Designing a nanobody against an ESAT-6-like protein from Microbacterium

Target sequence: MSERIMVTQAGMDQLIDQLRDAVQHFTQLLETLDQEVSTLRGRWTGEASDAYDRAQREWTAKLTALNELLAEHRHTTVRAQEIFQDARRKNEALWS

Starting nanobody, numbered sequentially along the chain: EVQLVESGGGLVQAGGSLRLFCAASGFFVDILGISWLRQAPGKRREWVALITSSGNTYYADSVKDRFTISRDNAKNTVSLQMNSLKPEDTAIYFCARALFPPHPRREDDYDYWGQGTQVTVSS

Predicted structure:
């Protein structure tokens, strides 16, 4: 028996939009952090600057991957709905 | 799959206006930075404008006050309104996805580029 939670098309779109907004908000906080770090970095050299650069690349990679996943998820949901609507129309034509 | 597709280029007389569009697929444009760059014949590619995730905009001095970058999140597009065009604005214009955020100690990094759209400004 599948214990799947069924989500309507409207509910899924709302969830994707909420996640997109959350990721955007987190990205804006990181932009603010980067501006503040840039103000401090006029005096940084060596290991501290390199550590920040590595952290920044890791954050960027994770946020980029999540962004692409959310965009892919929305595309998949729209395509699945189109497939189901096409199947329903074909079945109705057969029974008419 | 990430794609960027530019459109809206063409021929326009000096003093005229043109609006370029960058349509993105495979990612949301409001989570990463998007830049416009251009390359004139025989010259190096030069940065033109940037819109960040926060919606902040930045411009090269050569286009400041004439060009406006904007974003339409519903259409997942970024656009460049170009006013008061000059012959020296003639170039192939590219949109590119900026790695977030542009780091002050690195040149801007772009991981995906569009094919470019030609803008020609006649005198």
């Amino acid at each position: 028996m599948s214990e799947r939670i069924m989500v309507t098309q409207a509910g899924m779109d709302q969830l994707i939009d909420q996640l997109r907004d959350a990721v955007q908000h987190f990205t804006q906080l990181l932009e603010t952090l980067d501006q503040e770090v840039s103000t401090l970095r006029g005096r940084w050299t060596g290991e501290a600057s390199d550590a920040y650069d590595r952290a920044q690349r890791e954050w960027t990679a994770k946020l980029t991957a999540l962004n692409e996943l959310l965009a892919e998820h929305r595309h998949t949901t729209v395509r699945a709905q189109e497939i189901f609507q096409d199947a329903r129309r074909k079945n109705e034509a057969l029974w008419s | 799959e990430v794609q960027l597709v530019e459109s809206g280029g063409g021929l326009v007389q000096a003093g005229g206006s043109l609006r370029l569009f960058c349509a993105a697929s495979g990612f949301f444009v409001d989570i990463l930075g998007i830049s416009w760059l251009r390359q004139a014949p025989g010259k190096r590619r030069e940065w033109v404008a940037l819109i960040t995730s926060s919606g902040n905009t930045y411009y090269a001095d050569s286009v400041k006050d004439r060009f406006t970058i904007s974003r339409d999140n519903a259409k997942n597009t970024v656009s460049l309104q170009m006013n008061s065009l000059k012959p020296e604005d003639t170039a192939i214009y590219f949109c590119a996805r900026a790695l977030f955020p542009p780091h002050p100690r690195r040149e801007d990094d772009y991981d995906y580029w569009g094919q470019g759209t030609q803008v020609t400004v006649s005198s």

Every structure and binding outcome here comes from prediction, and none has been measured.

1. How does the I31L mutant bind the target compared with the starting nanobody? Result: It is predicted to bind more tightly, and becomes the current lead. In the binder's CDR1 loop, isoleucine rests against target V23, Q24 and N67. Leucine keeps these contacts, reaches target R20 and adds a backbone hydrogen bond to target T27. Its different branching probably fits this helical surface better.

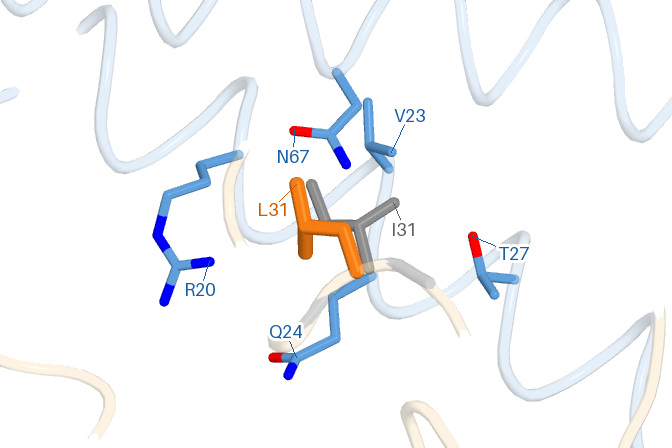
I31L with target R20, V23, Q24, T27 and N67, showing the old side chain in gray, the new one in orange and target residues in blue. Each close-up shows one of several predicted models, with close polar atoms joined by dashes; the text goes by what most predictions agree on, which may be fewer bonds.

2. Does L31Q favor binding or disfavor it? Result: It strongly disfavors predicted binding, so L31 stays. Leucine lies against target V23 and its neighbors, whereas the glutamine mutant cannot be placed reliably on the target. The two side chains are similar in size, which suggests that this spot needs a nonpolar one.

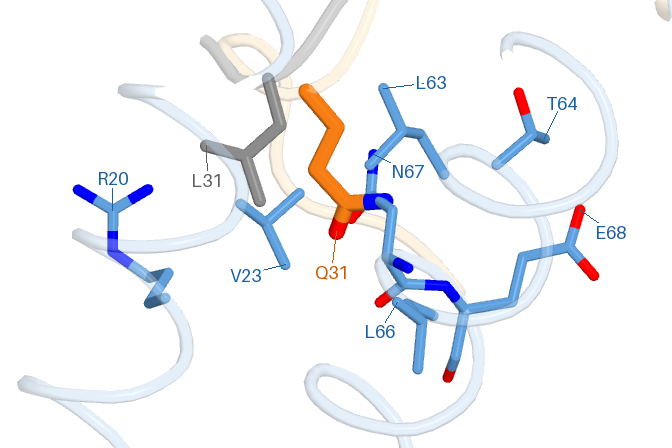
L31Q laid onto the earlier design's pose, near target R20, V23, L66 and N67.

3. Does F27Y help, hurt or make no difference? Result: It hurts predicted binding and is dropped. F27 in CDR1 only grazes target N67, E68 and A71, yet adding a hydroxyl leaves the binding mode uncertain. Such light contacts do not explain the loss.

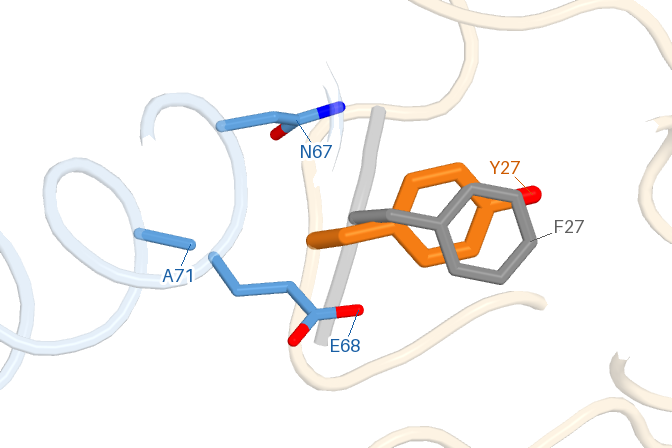
F27Y beside target N67, E68 and A71.

4. If F27Y, F28P, L31Y and Y58R were the only differences from the current lead, would binding remain the same? Result: No, it is predicted to fall sharply, and the lead stands. In the lead, binder F28 covers target R20, L70, A71 and R74, binder L31 meets target V23, and Y58 in CDR2 skims target Q35. The mutant yields no dependable complex. Proline may distort CDR1 and tyrosine may crowd position 31, but F27Y is already unfavorable alone.

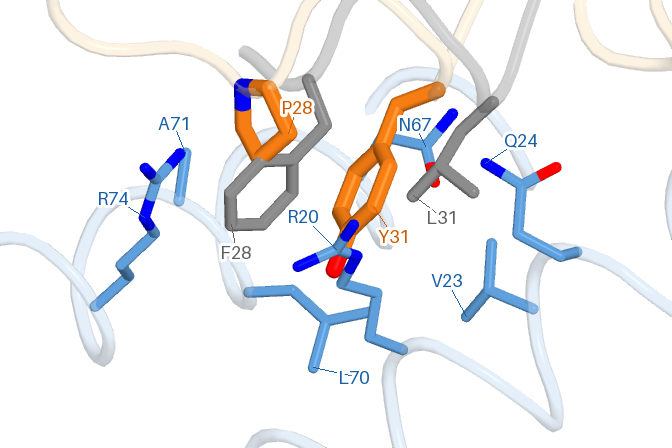
L31Y and F28P among target R20, V23, N67, L70 and R74.

5. Do G26Y, F27H and R105H undermine what the current lead does well? Result: Yes, predicted binding suffers badly, and none is kept. Binder G26 and F27 lie at the fringe of target E68 and A71, while R105 in CDR3 forms a salt bridge with target D34. The mutant's position on the target is unresolved. A reshaped CDR1 and the loss of that charge pair could both contribute.

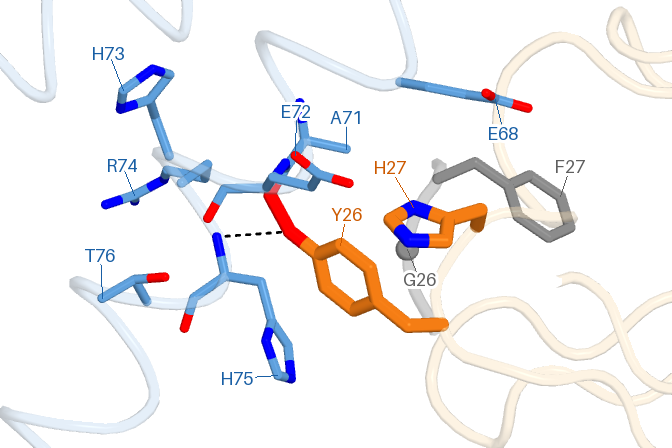
G26Y and F27H near target E68, A71, E72 and H75.

6. Could S53P weaken the interaction with the target? Result: Unlikely; predicted binding stays similar, and the lead is unchanged. Like serine, proline at this CDR2 position sits against target T27. The backbone hydrogen bond to target E31 disappears, consistent with proline having no amide hydrogen, so that bond seems dispensable.

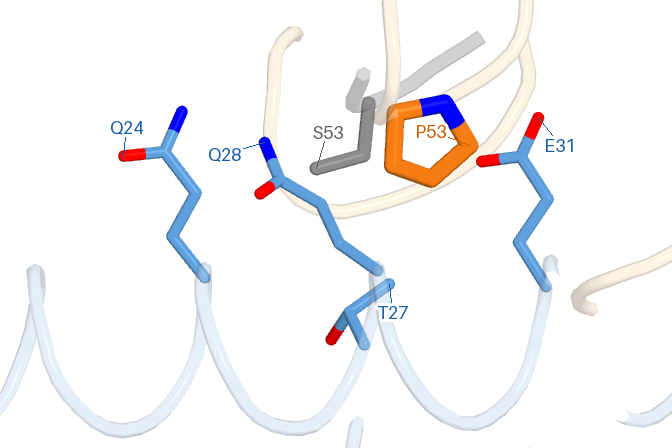
S53P beside target Q24, T27, Q28 and E31.

7. How does the mutant with S53A, F100R and P102S bind compared with the current lead? Result: It is predicted to bind more tightly, and all three mutations carry forward. In CDR3, F100 lies against target Q56 and T60. Arginine keeps the first contact and forms a salt bridge with target D34, despite approaching the target's positive R41. Binder position 102 trades packing against target E31 for hydrogen bonds to D34, and binder A53 still meets target T27. Engaging the acidic D34 plausibly drives the gain, though no mutation is isolated here.

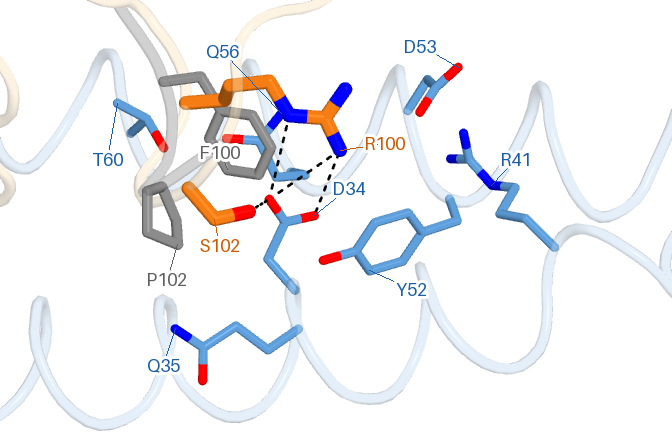
F100R and P102S with target D34, R41, D53 and Q56.

8. Do S54Y, R100Y and D108Y favor binding or disfavor it? Result: They strongly disfavor it in the prediction and are discarded. Binder Y100 reaches target Q56, R57 and T60 but cannot replace the salt bridge to D34. Binder Y54 meets target Q28 while losing serine's side-chain hydrogen bond to target E31, and binder position 108 loses its faint contact with target R57. The new aromatic packing apparently cannot repay the lost polar bonds.

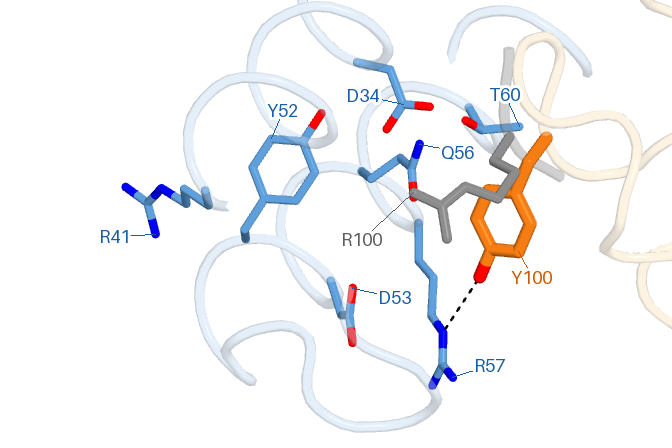
R100Y with target D34, Q56, R57 and T60.

9. Are L32S, P101M and D109E helpful, harmful or neutral? Result: Together they are about neutral for predicted binding, so the lead stands. Binder M101 gives up proline's contacts with target D34 and Q56 and reaches target T27, T60 and L63. Binder E109 loses aspartate's salt bridge to target R57, while binder position 32 remains peripheral. Gains and losses may cancel.

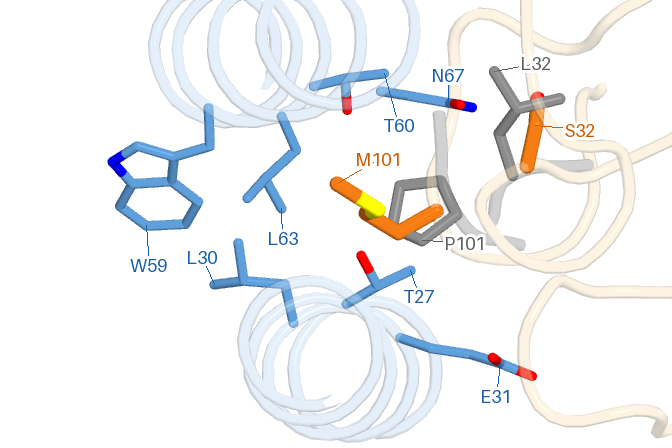
P101M and L32S near target T27, L30, T60, L63 and N67.

10. If Y58K, P101V and D109Y were the only differences from the current lead, would binding remain the same? Result: No, it is predicted to increase, and this mutant takes the lead. Binder V101 retains only target E31 among proline's partners. Binder position 58 loses its hydrogen bond to target Q35, and position 109 its salt bridge to target R57. Although binder L99 gains contact with target T64, the contacts do not account for the improvement.

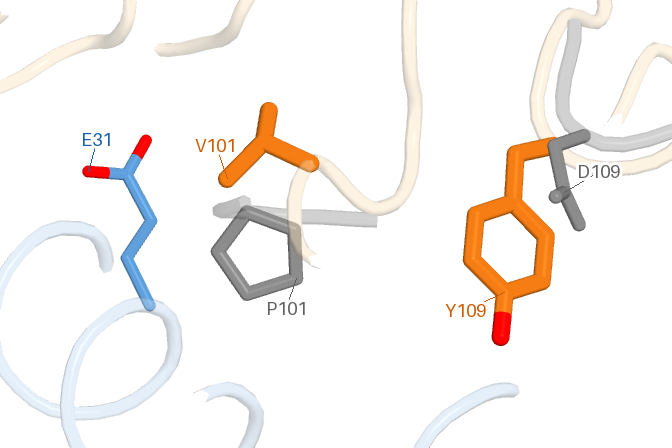
P101V and D109Y with target E31, the old binder laid onto the new pose.

11. Do G26L, F28S and L32E undermine the current lead? Result: Yes, modelled binding weakens, and they are left behind. Binder S28 hydrogen-bonds to target R20 but loses the ring's broad contact with target L70, A71 and R74. Binder E32 adds hydrogen bonds to target T64 and N67, while binder L26 stays at the edge. Losing the aromatic ring is a likely cost, though burying glutamate's charge could also matter.

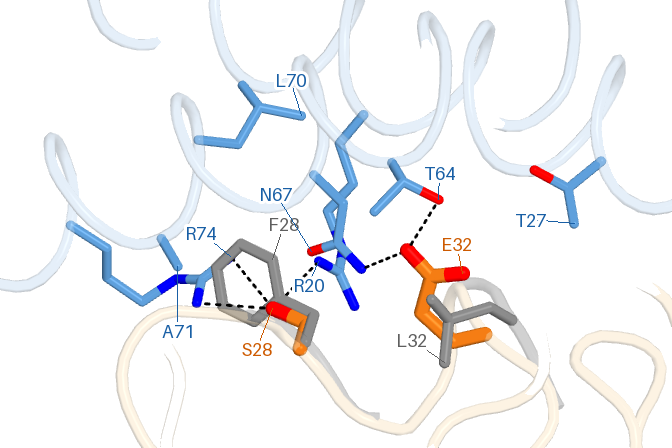
F28S and L32E with target R20, T64, N67, L70 and A71.

12. Could R100S weaken the interaction with the target? Result: Yes, it is expected to weaken it, so R100 stays. In the current lead, this arginine forms salt bridges with target D34 and D53 and lies along target Q56. Serine only brushes D34 and Q56. This single mutation suggests that a long, positive side chain is valuable here, even with target R41 nearby.

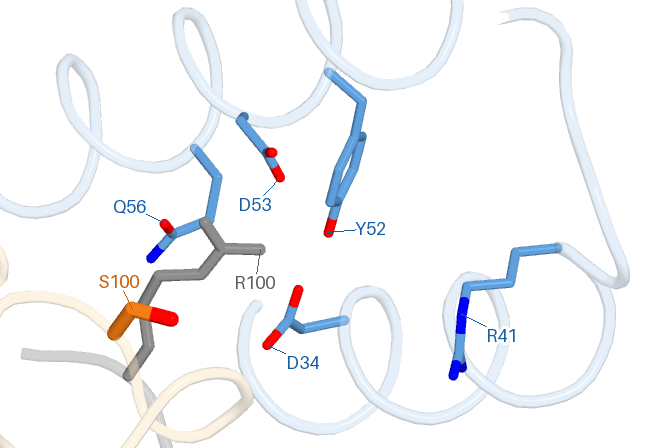
R100S with target D34, R41, D53 and Q56.

13. How does the H103R mutant bind compared with the current lead? Result: It is predicted to bind about as well, and is not adopted. H103 in CDR3 lightly touches target S38, while arginine brings a positive charge near target R41. Any repulsion seems mild, or is offset by a new contact between binder L99 and target T60.

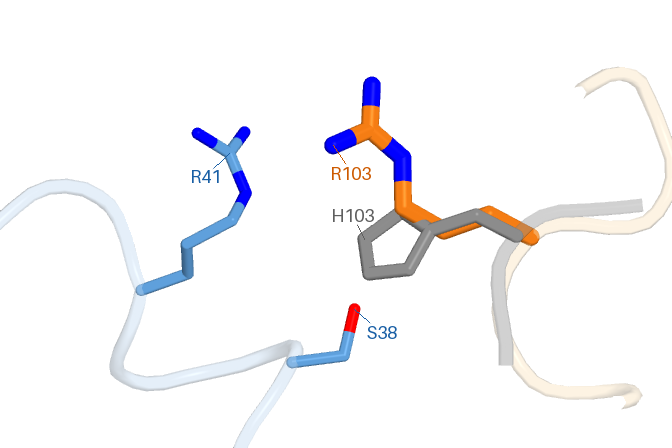
H103R beside target S38 and R41.

14. Do G26A, R100L and V101I favor binding or disfavor it? Result: They disfavor computed binding, and the lead holds. Binder L100 lies against target D34, Q56 and R57 but forms no salt bridges. Binder I101 adds contact with target Q35 and a backbone hydrogen bond to target D34, while binder A26 remains marginal. As with R100S, the missing charge is the likeliest cause.

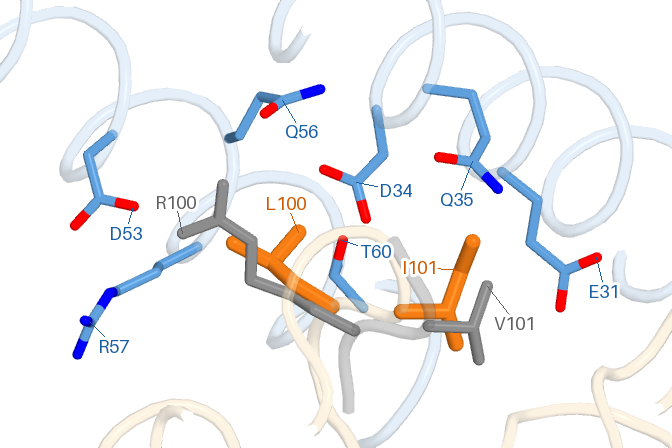
R100L and V101I with target E31, D34, Q35, D53 and Q56.

15. Do G33A, T52M, A98L and R106D help, hurt or make no difference? Result: They help predicted binding, and all four join the current lead. T52 in CDR2 hardly reaches target E31, whereas the longer methionine lies across target E31 and Q35. The other three positions have no lasting target contact before or after. Methionine offers the most direct explanation, but the others may contribute through loop shape or charge.

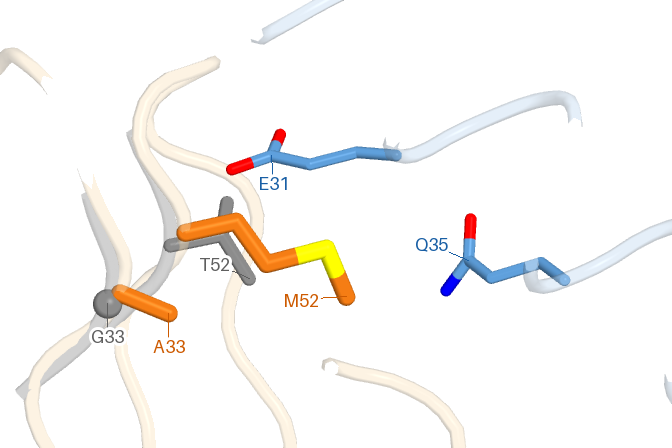
T52M and G33A with target E31 and Q35.

16. If L32D, S54N and L99I were the only differences from the current lead, would binding remain the same? Result: No, it is predicted to decrease, so none is kept. Binder N54 loses serine's side-chain hydrogen bond to target E31, and the backbone bond from binder position 99 moves from target Q56 to T60. Binder D32 gains hydrogen bonds to target T64 and N67, but neighboring L31 loses contact with target V23. Several small displacements may outweigh the new bonds.

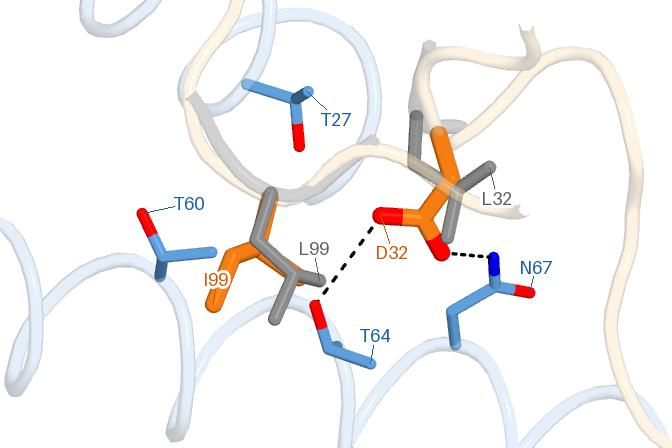
L99I and L32D with target T27, T60, T64 and N67.

17. Does D108E undermine what the current lead does well? Result: No, predicted binding keeps pace, and the lead is unchanged. D108 in CDR3 makes no persistent contact, while the longer glutamate forms a salt bridge with target R57. The bridge brings no evident benefit, perhaps because water competes for both charges.

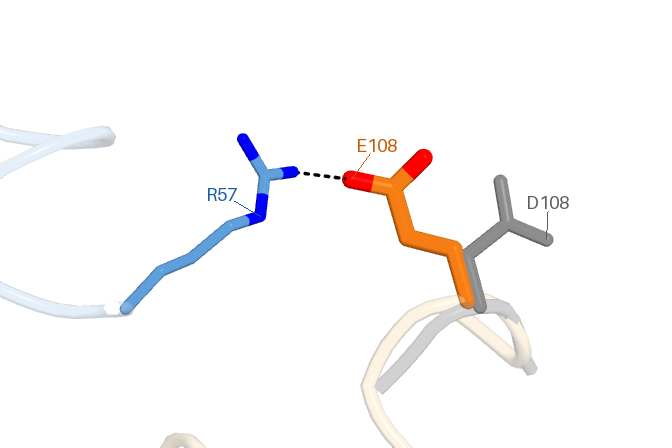
D108E beside target R57.

18. Could L31W, M52V and A53L weaken the interaction with the target? Result: Yes, they are predicted to weaken it greatly, and are dropped. Binder W31 spreads onto target L19, L66 and L70, but binder V52 loses target E31 and Q35, and binder L53 loses the backbone hydrogen bonds to target Q24 and E31. Binder S102 also loses contacts with target D34. Extra bulk at positions 31 and 53 may push the loops out of place.

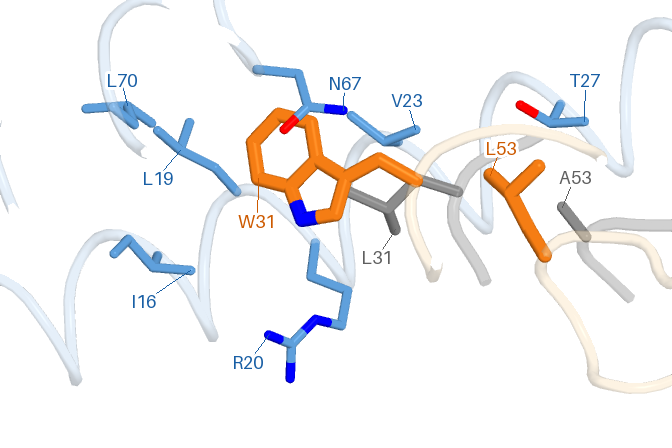
L31W and A53L among target L19, V23, T27, N67 and L70.

The best design overall is mutant 15, which carries I31L, G33A, T52M, S53A, Y58K, A98L, F100R, P101V, P102S, R106D and D109Y. It is predicted to bind far better than the starting nanobody, with moderate confidence in the modelled interface.

Final sequence: EVQLVESGGGLVQAGGSLRLFCAASGFFVDLLAISWLRQAPGKRREWVALIMASGNTKYADSVKDRFTISRDNAKNTVSLQMNSLKPEDTAIYFCARLLRVSHPRDEDYYDYWGQGTQVTVSS

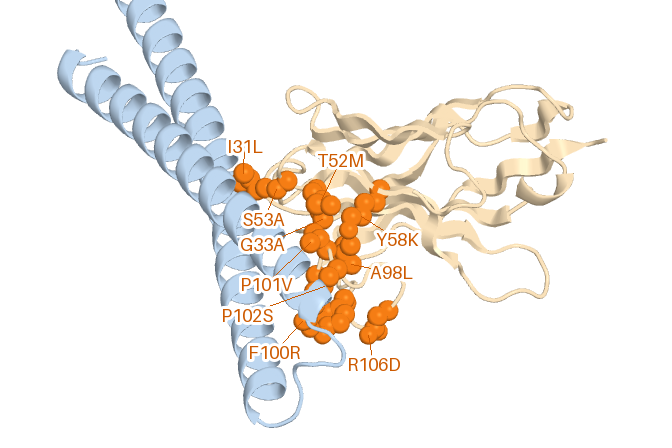
The whole final complex, with the target in pale blue, the binder in pale orange and side chains that differ from the start as orange spheres.

Against this target, the predictions favor nonpolar packing from CDR1 and polar bonds from CDR2 and CDR3. In CDR1, they favor leucine at position 31 against target V23, and retain phenylalanine at 28 against target L70 and A71. Binder D30 and R97, never varied, form salt bridges with target R20 and E68 respectively.

In CDR2, the favored combination is methionine at 52 across target E31 and Q35, a compact residue at 53 against target T27, and serine at 54 bonding to target E31. In CDR3, it is arginine at 100 between target D34 and D53, with serine at 102 also bonding to D34. Binder L31 and R100 have support from single mutations, while most other preferences rest on grouped changes.

The predictions argue against glutamine at binder position 31, tyrosine at 27 and uncharged residues at 100. Less directly, they discourage aromatics at 31, acids at 32, and replacing F28 or S54. Added contacts alone do not ensure better predicted binding, especially when existing ones are lost in exchange.